# Designing a nanobody against the molybdopterin synthase sulfur carrier subunit

The target, the molybdopterin synthase sulfur carrier subunit from the Bacteroidota/Chlorobiota group: MATIQIPTPLRKYTNQQSKIEVQENNVEKAIQQLVSEYPEIKENLLDENGNIRSYINVFVGDNNIKSLDKEQTVIKEHDLVNIVPAIAGGSHYYQPCIEC

The starting nanobody (VHH, 113 residues): QVQLQESGGGLVQPGGSLRLSCAASGTTIKNKPLGWYRQAPGKERELVASILRFDVPFYAESVEGRFTISRDNVKNTLYLQMNSLKPEDTAMYYCRDLATDSWGQGTQVTVSS

Predicted starting complex, target first:
């Protein structure tokens, strides 16, 4: 199983859980499982079309999925998926705040 | 057209406090994802704090516990309360509409003895 790490301010939407285990094999399905189990987090994560909002960054390990296959990015067993809102703009690698 | 105007910067001694304001016009800020960024000379802009839909706040680790982001929907204004200021907080501070990628012009904060 892979793990989605929930940033502290959003944990009120996941029953105070910091980590949600997922059995899905890509980011899109993993986020859909998360939203299905915890519907209240959806409004901060997904737009009206079901896409990840442009100001929400998703990391698999140290890599932003925008630099990989985006929502189709493969996730493997024991991968960590971090949800990181609002990082600096530009083309360079961003610094996520894992525990903020 | 969304317009953002920062104010409240200035010169302050270490340990002091400032409150930055970002007045928005051309839209209402309720539930908009907004953020404060800063840029020190020779560095890239970095996130300081953001406030998402439903007033969910996020902070950079370097300012956690010292800074507080908030908004006033009646005044249509975003705030950053900065306490326990340090010389390393010296920077130009910008507000940003995270959804539209709109920026204000900035307000200078200088922390110096």

The site on the target combines a largely hydrophobic surface (P9, L10, Y13, Y55 and P85 through A88) with a polar region (E43, N44 and R53). The nanobody meets it with CDR2, along with P33 in CDR1, R96 and L98 in CDR3, and framework residues Y37 and L47. Numbering is sequential along each chain, not an antibody scheme.

Every structure and binding effect here comes from computer prediction, not measurement. Each trial makes substitutions in the best design so far and is compared with it.

## CDR3 beside target R53

Trial 1 makes A99->E, and the modelled interaction gets stronger. The alanine only grazes target S54 and Y55, whereas glutamate forms a salt bridge with target R53 and rests against Y55. Its longer reach and complementary charge probably account for the gain. E99 is carried forward.

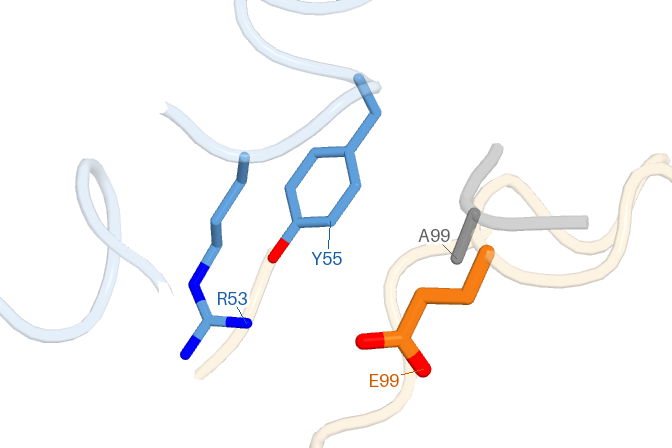
A99->E beside target R53 and Y55, with the old side chain gray, the new one orange and target residues blue. Here and below, any dashes link polar atoms that lie close in one sampled model; some don't hold up in repeat predictions, and the text doesn't count them.

## CDR2 across the polar and hydrophobic surfaces

Trial 2, R53->P + F58->M, is predicted to weaken binding sharply. Binder R53 has a salt bridge to target E43 and a backbone hydrogen bond to N44, while binder F58 covers target P7, P9, L10 and P85. The variant cannot be placed reliably. Proline may distort the loop, though either substitution could be responsible.

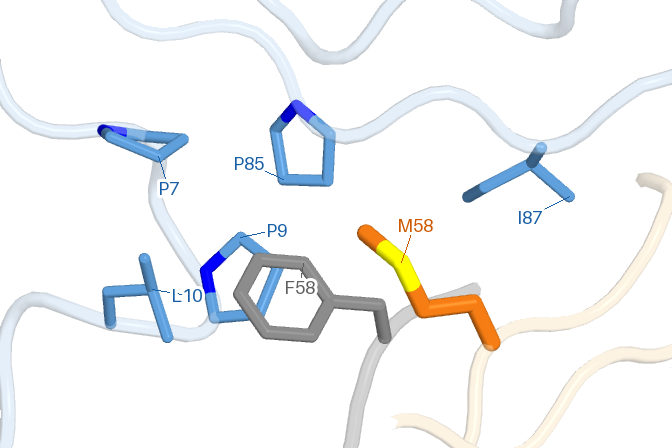
F58->M with target P7, P9, L10, P85 and I87.

In trial 3, R53->P + P57->L + F58->H makes the modelled interaction much weaker, again without a dependable pose. Histidine brings polarity to a hydrophobic patch, and leucine replaces a proline that just brushes target P9. Sharing R53->P with the previous trial makes that substitution a suspect without isolating it.

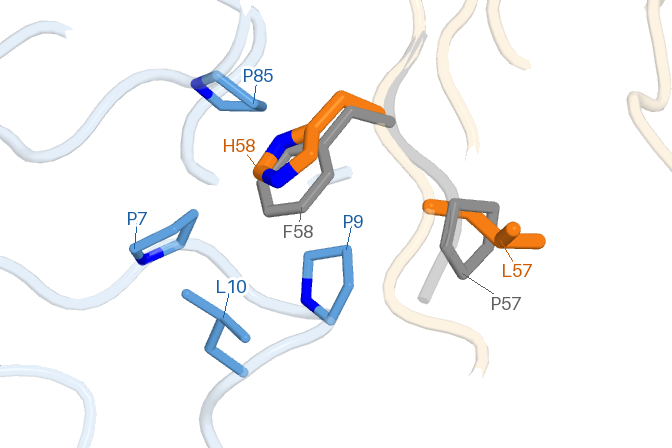
F58->H and P57->L, overlaid on the earlier pose, with target P7, P9, L10 and P85.

Trial 4 pairs S50->N + R53->T, and predicted binding falls steeply. Binder S50 lies at the fringe of target P85 and A86, where asparagine may not fit, and threonine cannot keep the salt bridge to target E43. With no trustworthy complex, both explanations are tentative.

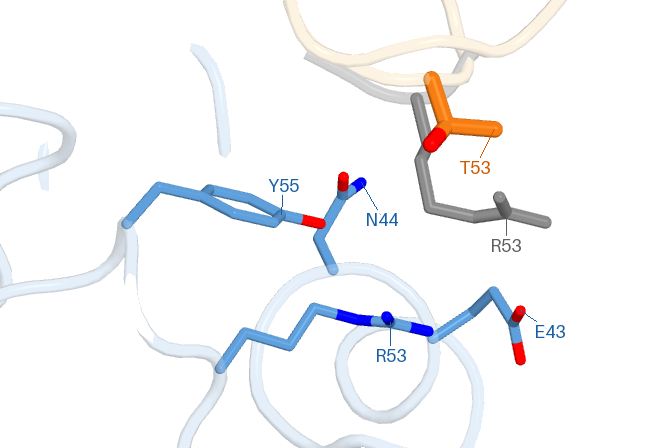
R53->T, overlaid on the earlier pose, with target E43, N44, R53 and Y55.

Trial 5, R53->F + P57->V, is predicted to strengthen binding. Phenylalanine gives up the salt bridge but lies against target E43, N44 and R53, keeping the backbone hydrogen bond to N44. It also removes a positive charge close to target R53, which plausibly relieves repulsion. Binder V57, like the proline, only skims target P9, though it could alter the loop's shape.

Both substitutions are kept, even though binder E61, E64 and E99 lose their packing against target C97, C100 and Y55, respectively.

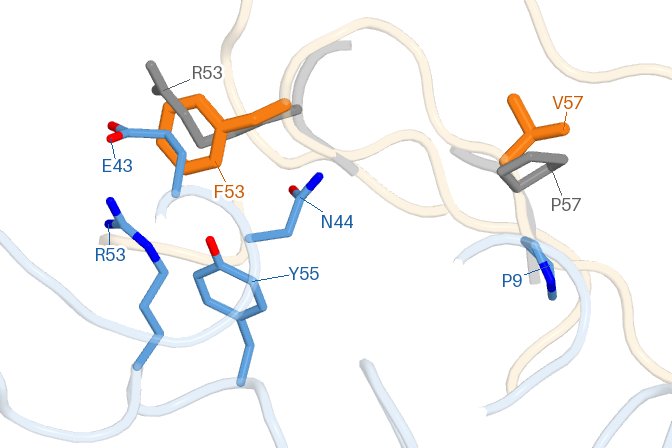
R53->F and P57->V with target P9, E43, N44, R53 and Y55.

With I29->V + F58->V in trial 6, the modelled interaction gets stronger, and both carry forward. Binder position 29 has no stable target contact before or after. V58 holds target P9 and P85 but lets go of P7 and L10, and binder L52 loses its packing on P85. These reduced contacts do not explain the gain.

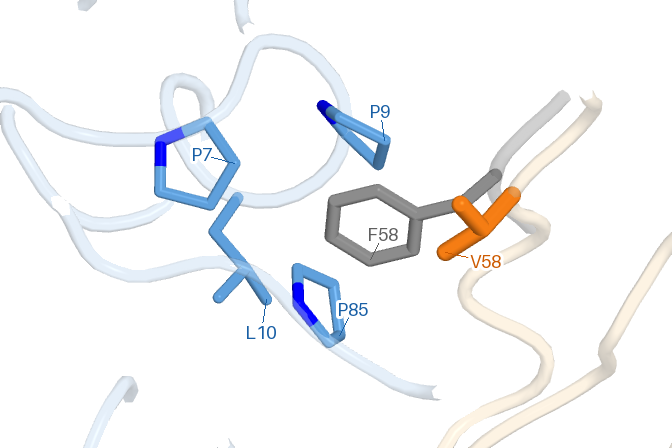
F58->V with target P7, P9, L10 and P85.

Trial 7 tries S50->L + L52->V, which is predicted to weaken binding greatly. Binder S50 lightly touches target A86, and binder L52 rests on target Y55. No reliable arrangement emerges for the variant. Leucine may crowd position 50, or the shorter, beta-branched valine may fit position 52 poorly.

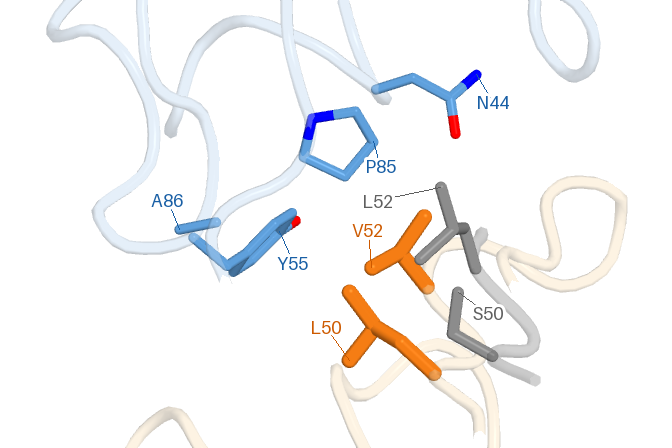
L52->V and S50->L with target N44, Y55, P85 and A86.

## The rim of the interface

Trial 8, F54->G + E99->A, leaves predicted binding about the same and is not adopted. Glycine trades packing on target E43 for glancing contact with K12 and Y13, and alanine drops the salt bridge to target R53. Despite trial 1, E99 seems dispensable in this background, unless the two substitutions offset each other.

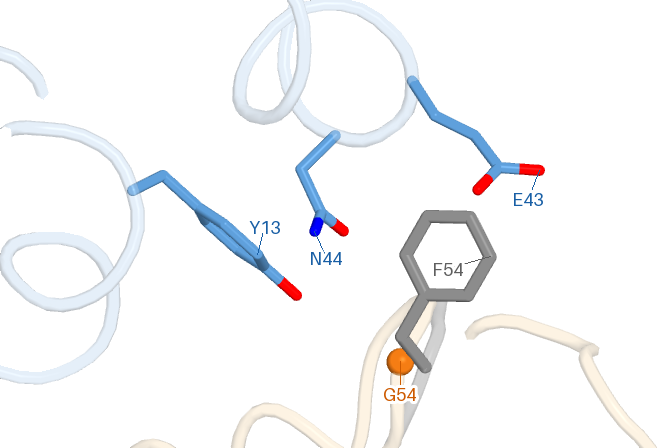
F54->G with target Y13, E43 and N44.

Trial 9 combines K30->Y + Y59->R + T100->S, and the modelled interaction strengthens. None of the new side chains contacts the target steadily, and of the old ones only Y59 grazes it, at C100. Binder L98 regains the packing on target A86 that it has in the starting design. The effect may be indirect and cannot be assigned to one substitution. All three are kept.

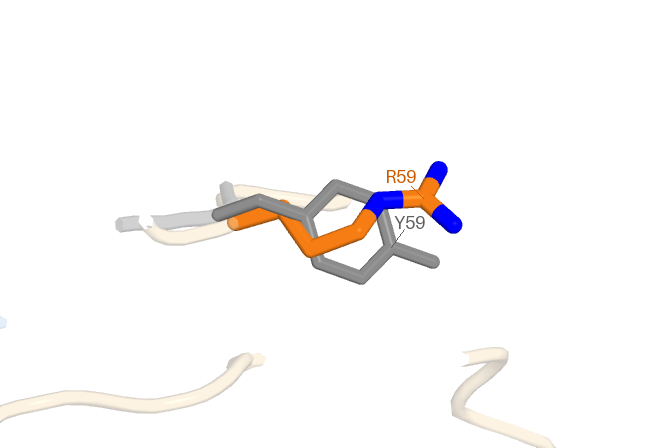
Y59->R, with no target residue near enough to draw.

In trial 10, V57->I makes no appreciable difference to predicted binding. Both side chains merely brush target P9, so the extra carbon apparently finds nothing to fill. V57 stays.

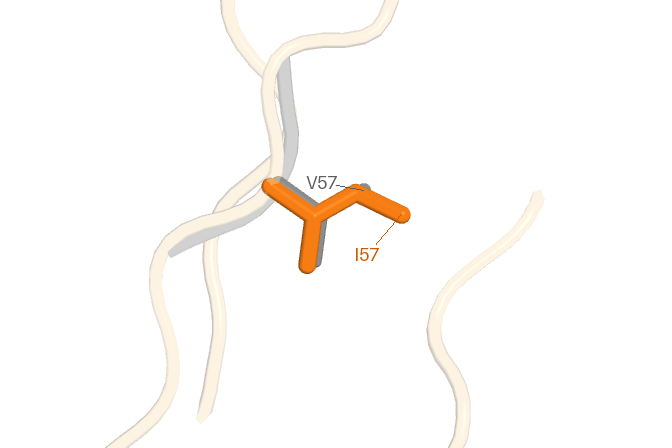
V57->I, with no target residue within drawing range.

## Around target Y13, N44 and Y55

Trial 11, P33->L + V56->M, makes the modelled interaction far weaker. Binder P33 sits against target Y55, and binder V56 nestles among target P9, L10 and Y13. The variant has no convincing placement, perhaps because one or both spots cannot take a longer side chain, even a hydrophobic one.

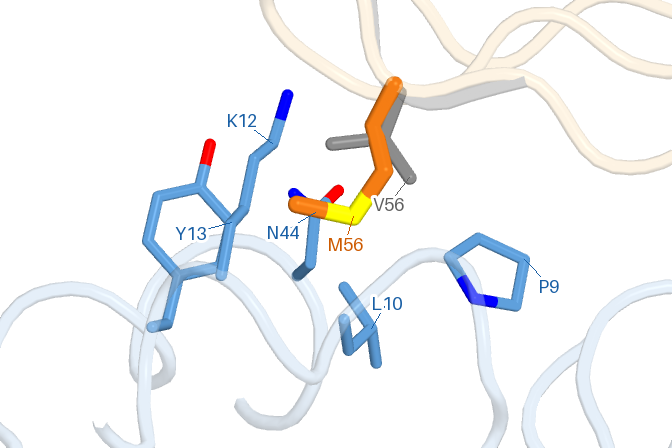
V56->M, overlaid on the earlier pose, with target P9, L10, K12, Y13 and N44.

For trial 12, S50->K + F53->Q + E99->D, predicted binding drops heavily and the pose is uncertain. Lysine puts a long, charged chain near target A86. Glutamine removes the ring lying across target E43, N44 and R53, and aspartate shortens the reach toward target R53. Any of these could contribute, though trial 8 makes position 99 the least likely cause.

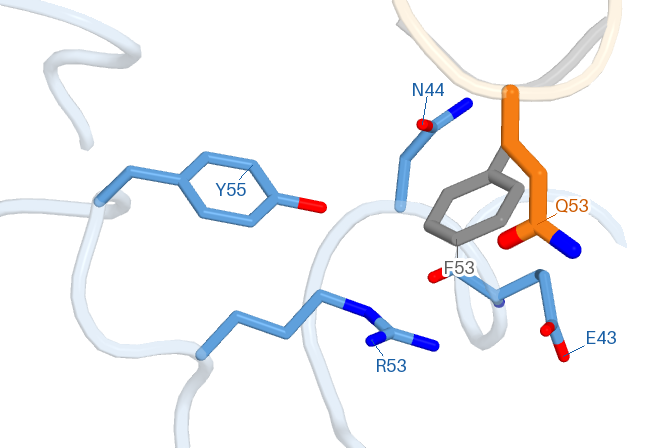
F53->Q, overlaid on the earlier pose, with target E43, N44, R53 and Y55.

Trial 13 introduces L52->W + F53->A and is predicted to weaken binding severely. Binder L52 now only skirts target N44, Y55 and P85, but that need not mean there is room for tryptophan. Alanine also strips away the aromatic packing at binder position 53. No credible complex is available to separate these effects.

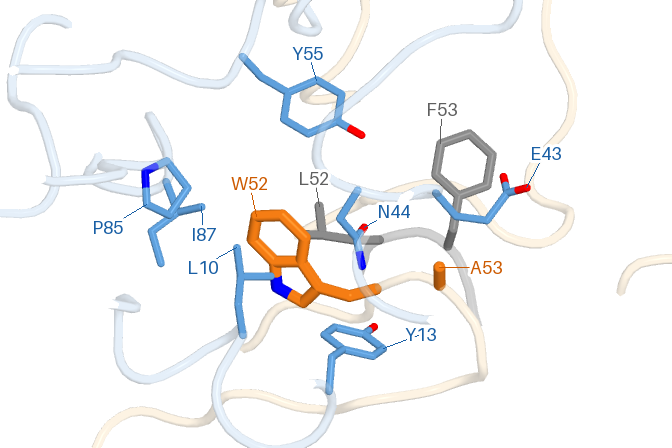
L52->W and F53->A with target L10, Y13, E43, N44, Y55, P85 and I87.

Trial 14 makes L52->I alone, and the modelled interaction gets much weaker. In place of leucine's light contacts, isoleucine presses against target Y55, P85 and Y94, but the nanobody adopts a different pose. Branching next to the backbone may disturb CDR2, which would also fit the valine in trial 7. A lightly contacting residue can still matter a great deal.

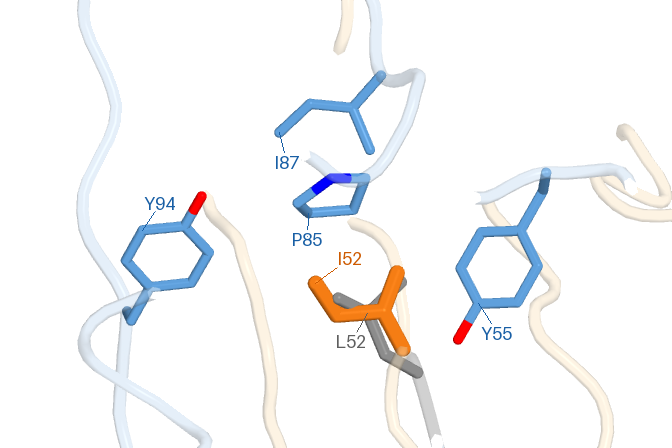
L52->I, with the old binder overlaid on the new pose, beside target Y55, P85, I87 and Y94.

## The CDR2 tip and its neighbours

Trial 15 takes F54->G by itself, and the modelled interaction is essentially unchanged. As in trial 8, packing on target E43 gives way to faint contact with K12 and Y13. The ring appears to add little, or glycine's flexibility compensates for its loss. The best design so far retains F54.

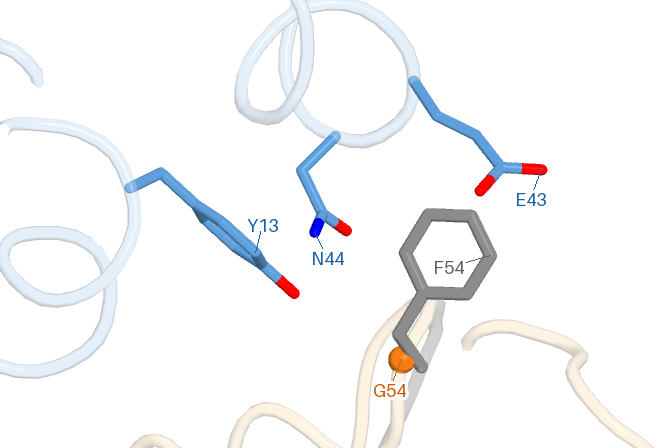
F54->G beside target Y13, E43 and N44.

Trial 16, F54->L + V57->T, is predicted to weaken binding markedly. Leucine only grazes target Y13, E40, E43 and N44, and threonine, like valine, skims target P9. Binder L52 gains packing on target Y55, but binder Y37 and L98 both lose theirs on target A86. Since glycine is tolerated at 54, losing the ring is an unlikely cause by itself. Leucine's shape or threonine's polarity may shift how the nanobody sits.

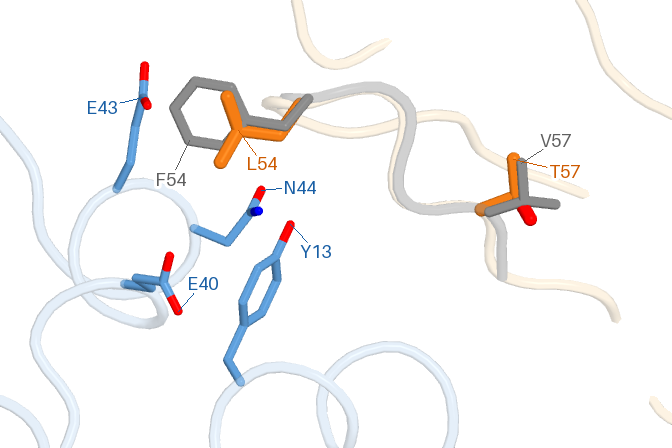
F54->L and V57->T with target Y13, E40, E43 and N44.

With V56->H + L98->F in trial 17, the modelled interaction becomes far weaker, and no pose is well supported. Histidine is larger and more polar than the valine that fits against target P9, L10 and Y13. Phenylalanine adds bulk where binder L98 meets target Y55 and A86. Crowding at either place is plausible.

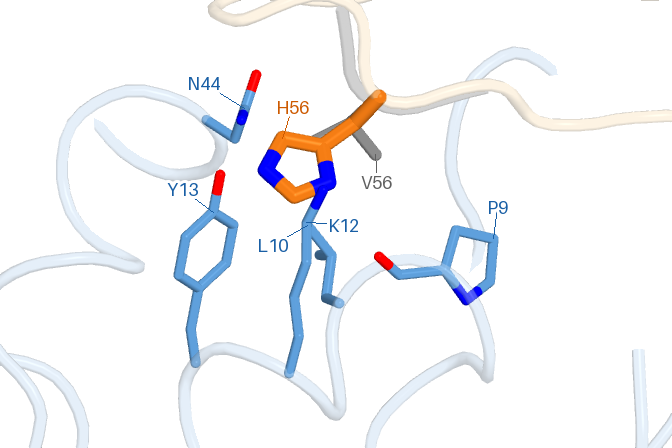
V56->H, overlaid on the earlier pose, with target P9, L10, K12, Y13 and N44.

Trial 18 makes F53->R + F54->I + V56->S, and predicted binding is much weaker, with the complex left unresolved. Arginine returns a positive charge to the vicinity of target R53, isoleucine replaces the ring on target E43, and serine offers little to target P9, L10 and Y13. Earlier designs accommodate arginine, so it is probably not the whole cause.

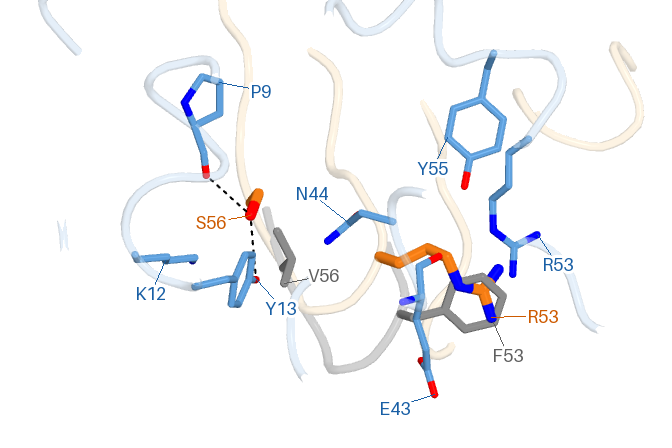
F53->R and V56->S with target P9, K12, Y13, E43, N44, R53 and Y55.

Trial 19, F53->W, is predicted to weaken binding greatly. Tryptophan preserves the packing on target E43, N44 and R53 and the backbone hydrogen bond to N44, and it adds a hydrogen bond to target Y55. The contacts do not account for the loss, although the larger ring may introduce strain. F53 stays.

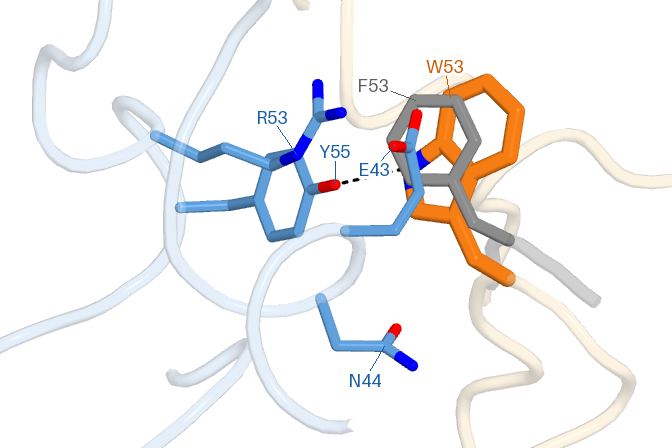
F53->W with target E43, N44, R53 and Y55.

## The whole interface

The overall best design comes from trial 9 and carries I29->V + K30->Y + R53->F + P57->V + F58->V + Y59->R + A99->E + T100->S. Its modelled interaction is far stronger than the starting nanobody's, and its interface is predicted with confidence.

Its sequence: QVQLQESGGGLVQPGGSLRLSCAASGTTVYNKPLGWYRQAPGKERELVASILFFDVVVRAESVEGRFTISRDNVKNTLYLQMNSLKPEDTAMYYCRDLESDSWGQGTQVTVSS

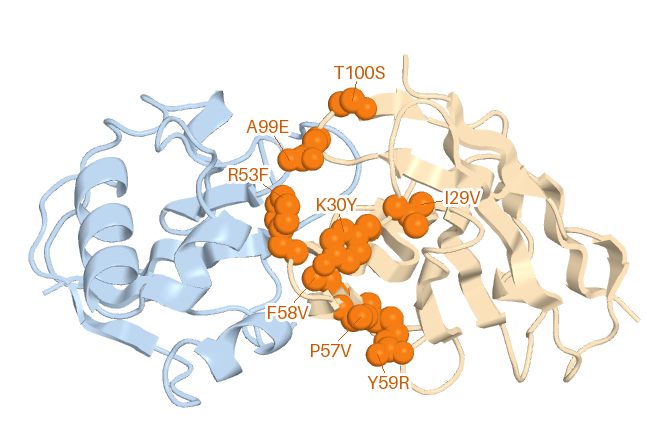
The final complex, with the target pale blue, the binder pale orange and side chains that differ from the start as orange spheres.

Against this target, the predictions favor compact hydrophobic side chains on the nonpolar surface: binder V56 against target P9, L10 and Y13, and binder V58 against target P9 and P85. Binder P33 and L98 cover target Y55, while binder Y37, L47 and L98 gather around target A86, with Y37 hydrogen bonding to its backbone.

At the polar region, they favor phenylalanine at binder position 53, an uncharged ring spanning target E43, N44 and R53. Binder E99 complements target R53, though its benefit appears to depend on the background. Binder position 52 does best as leucine, while 54 accepts phenylalanine or glycine and 57 accepts valine or isoleucine.

The clearest things to avoid are isoleucine at 52 and tryptophan at 53, each predicted to weaken binding greatly on its own. Larger residues at 50, and bulkier or polar ones at 56, are also disfavored, although that evidence comes only from combined substitutions.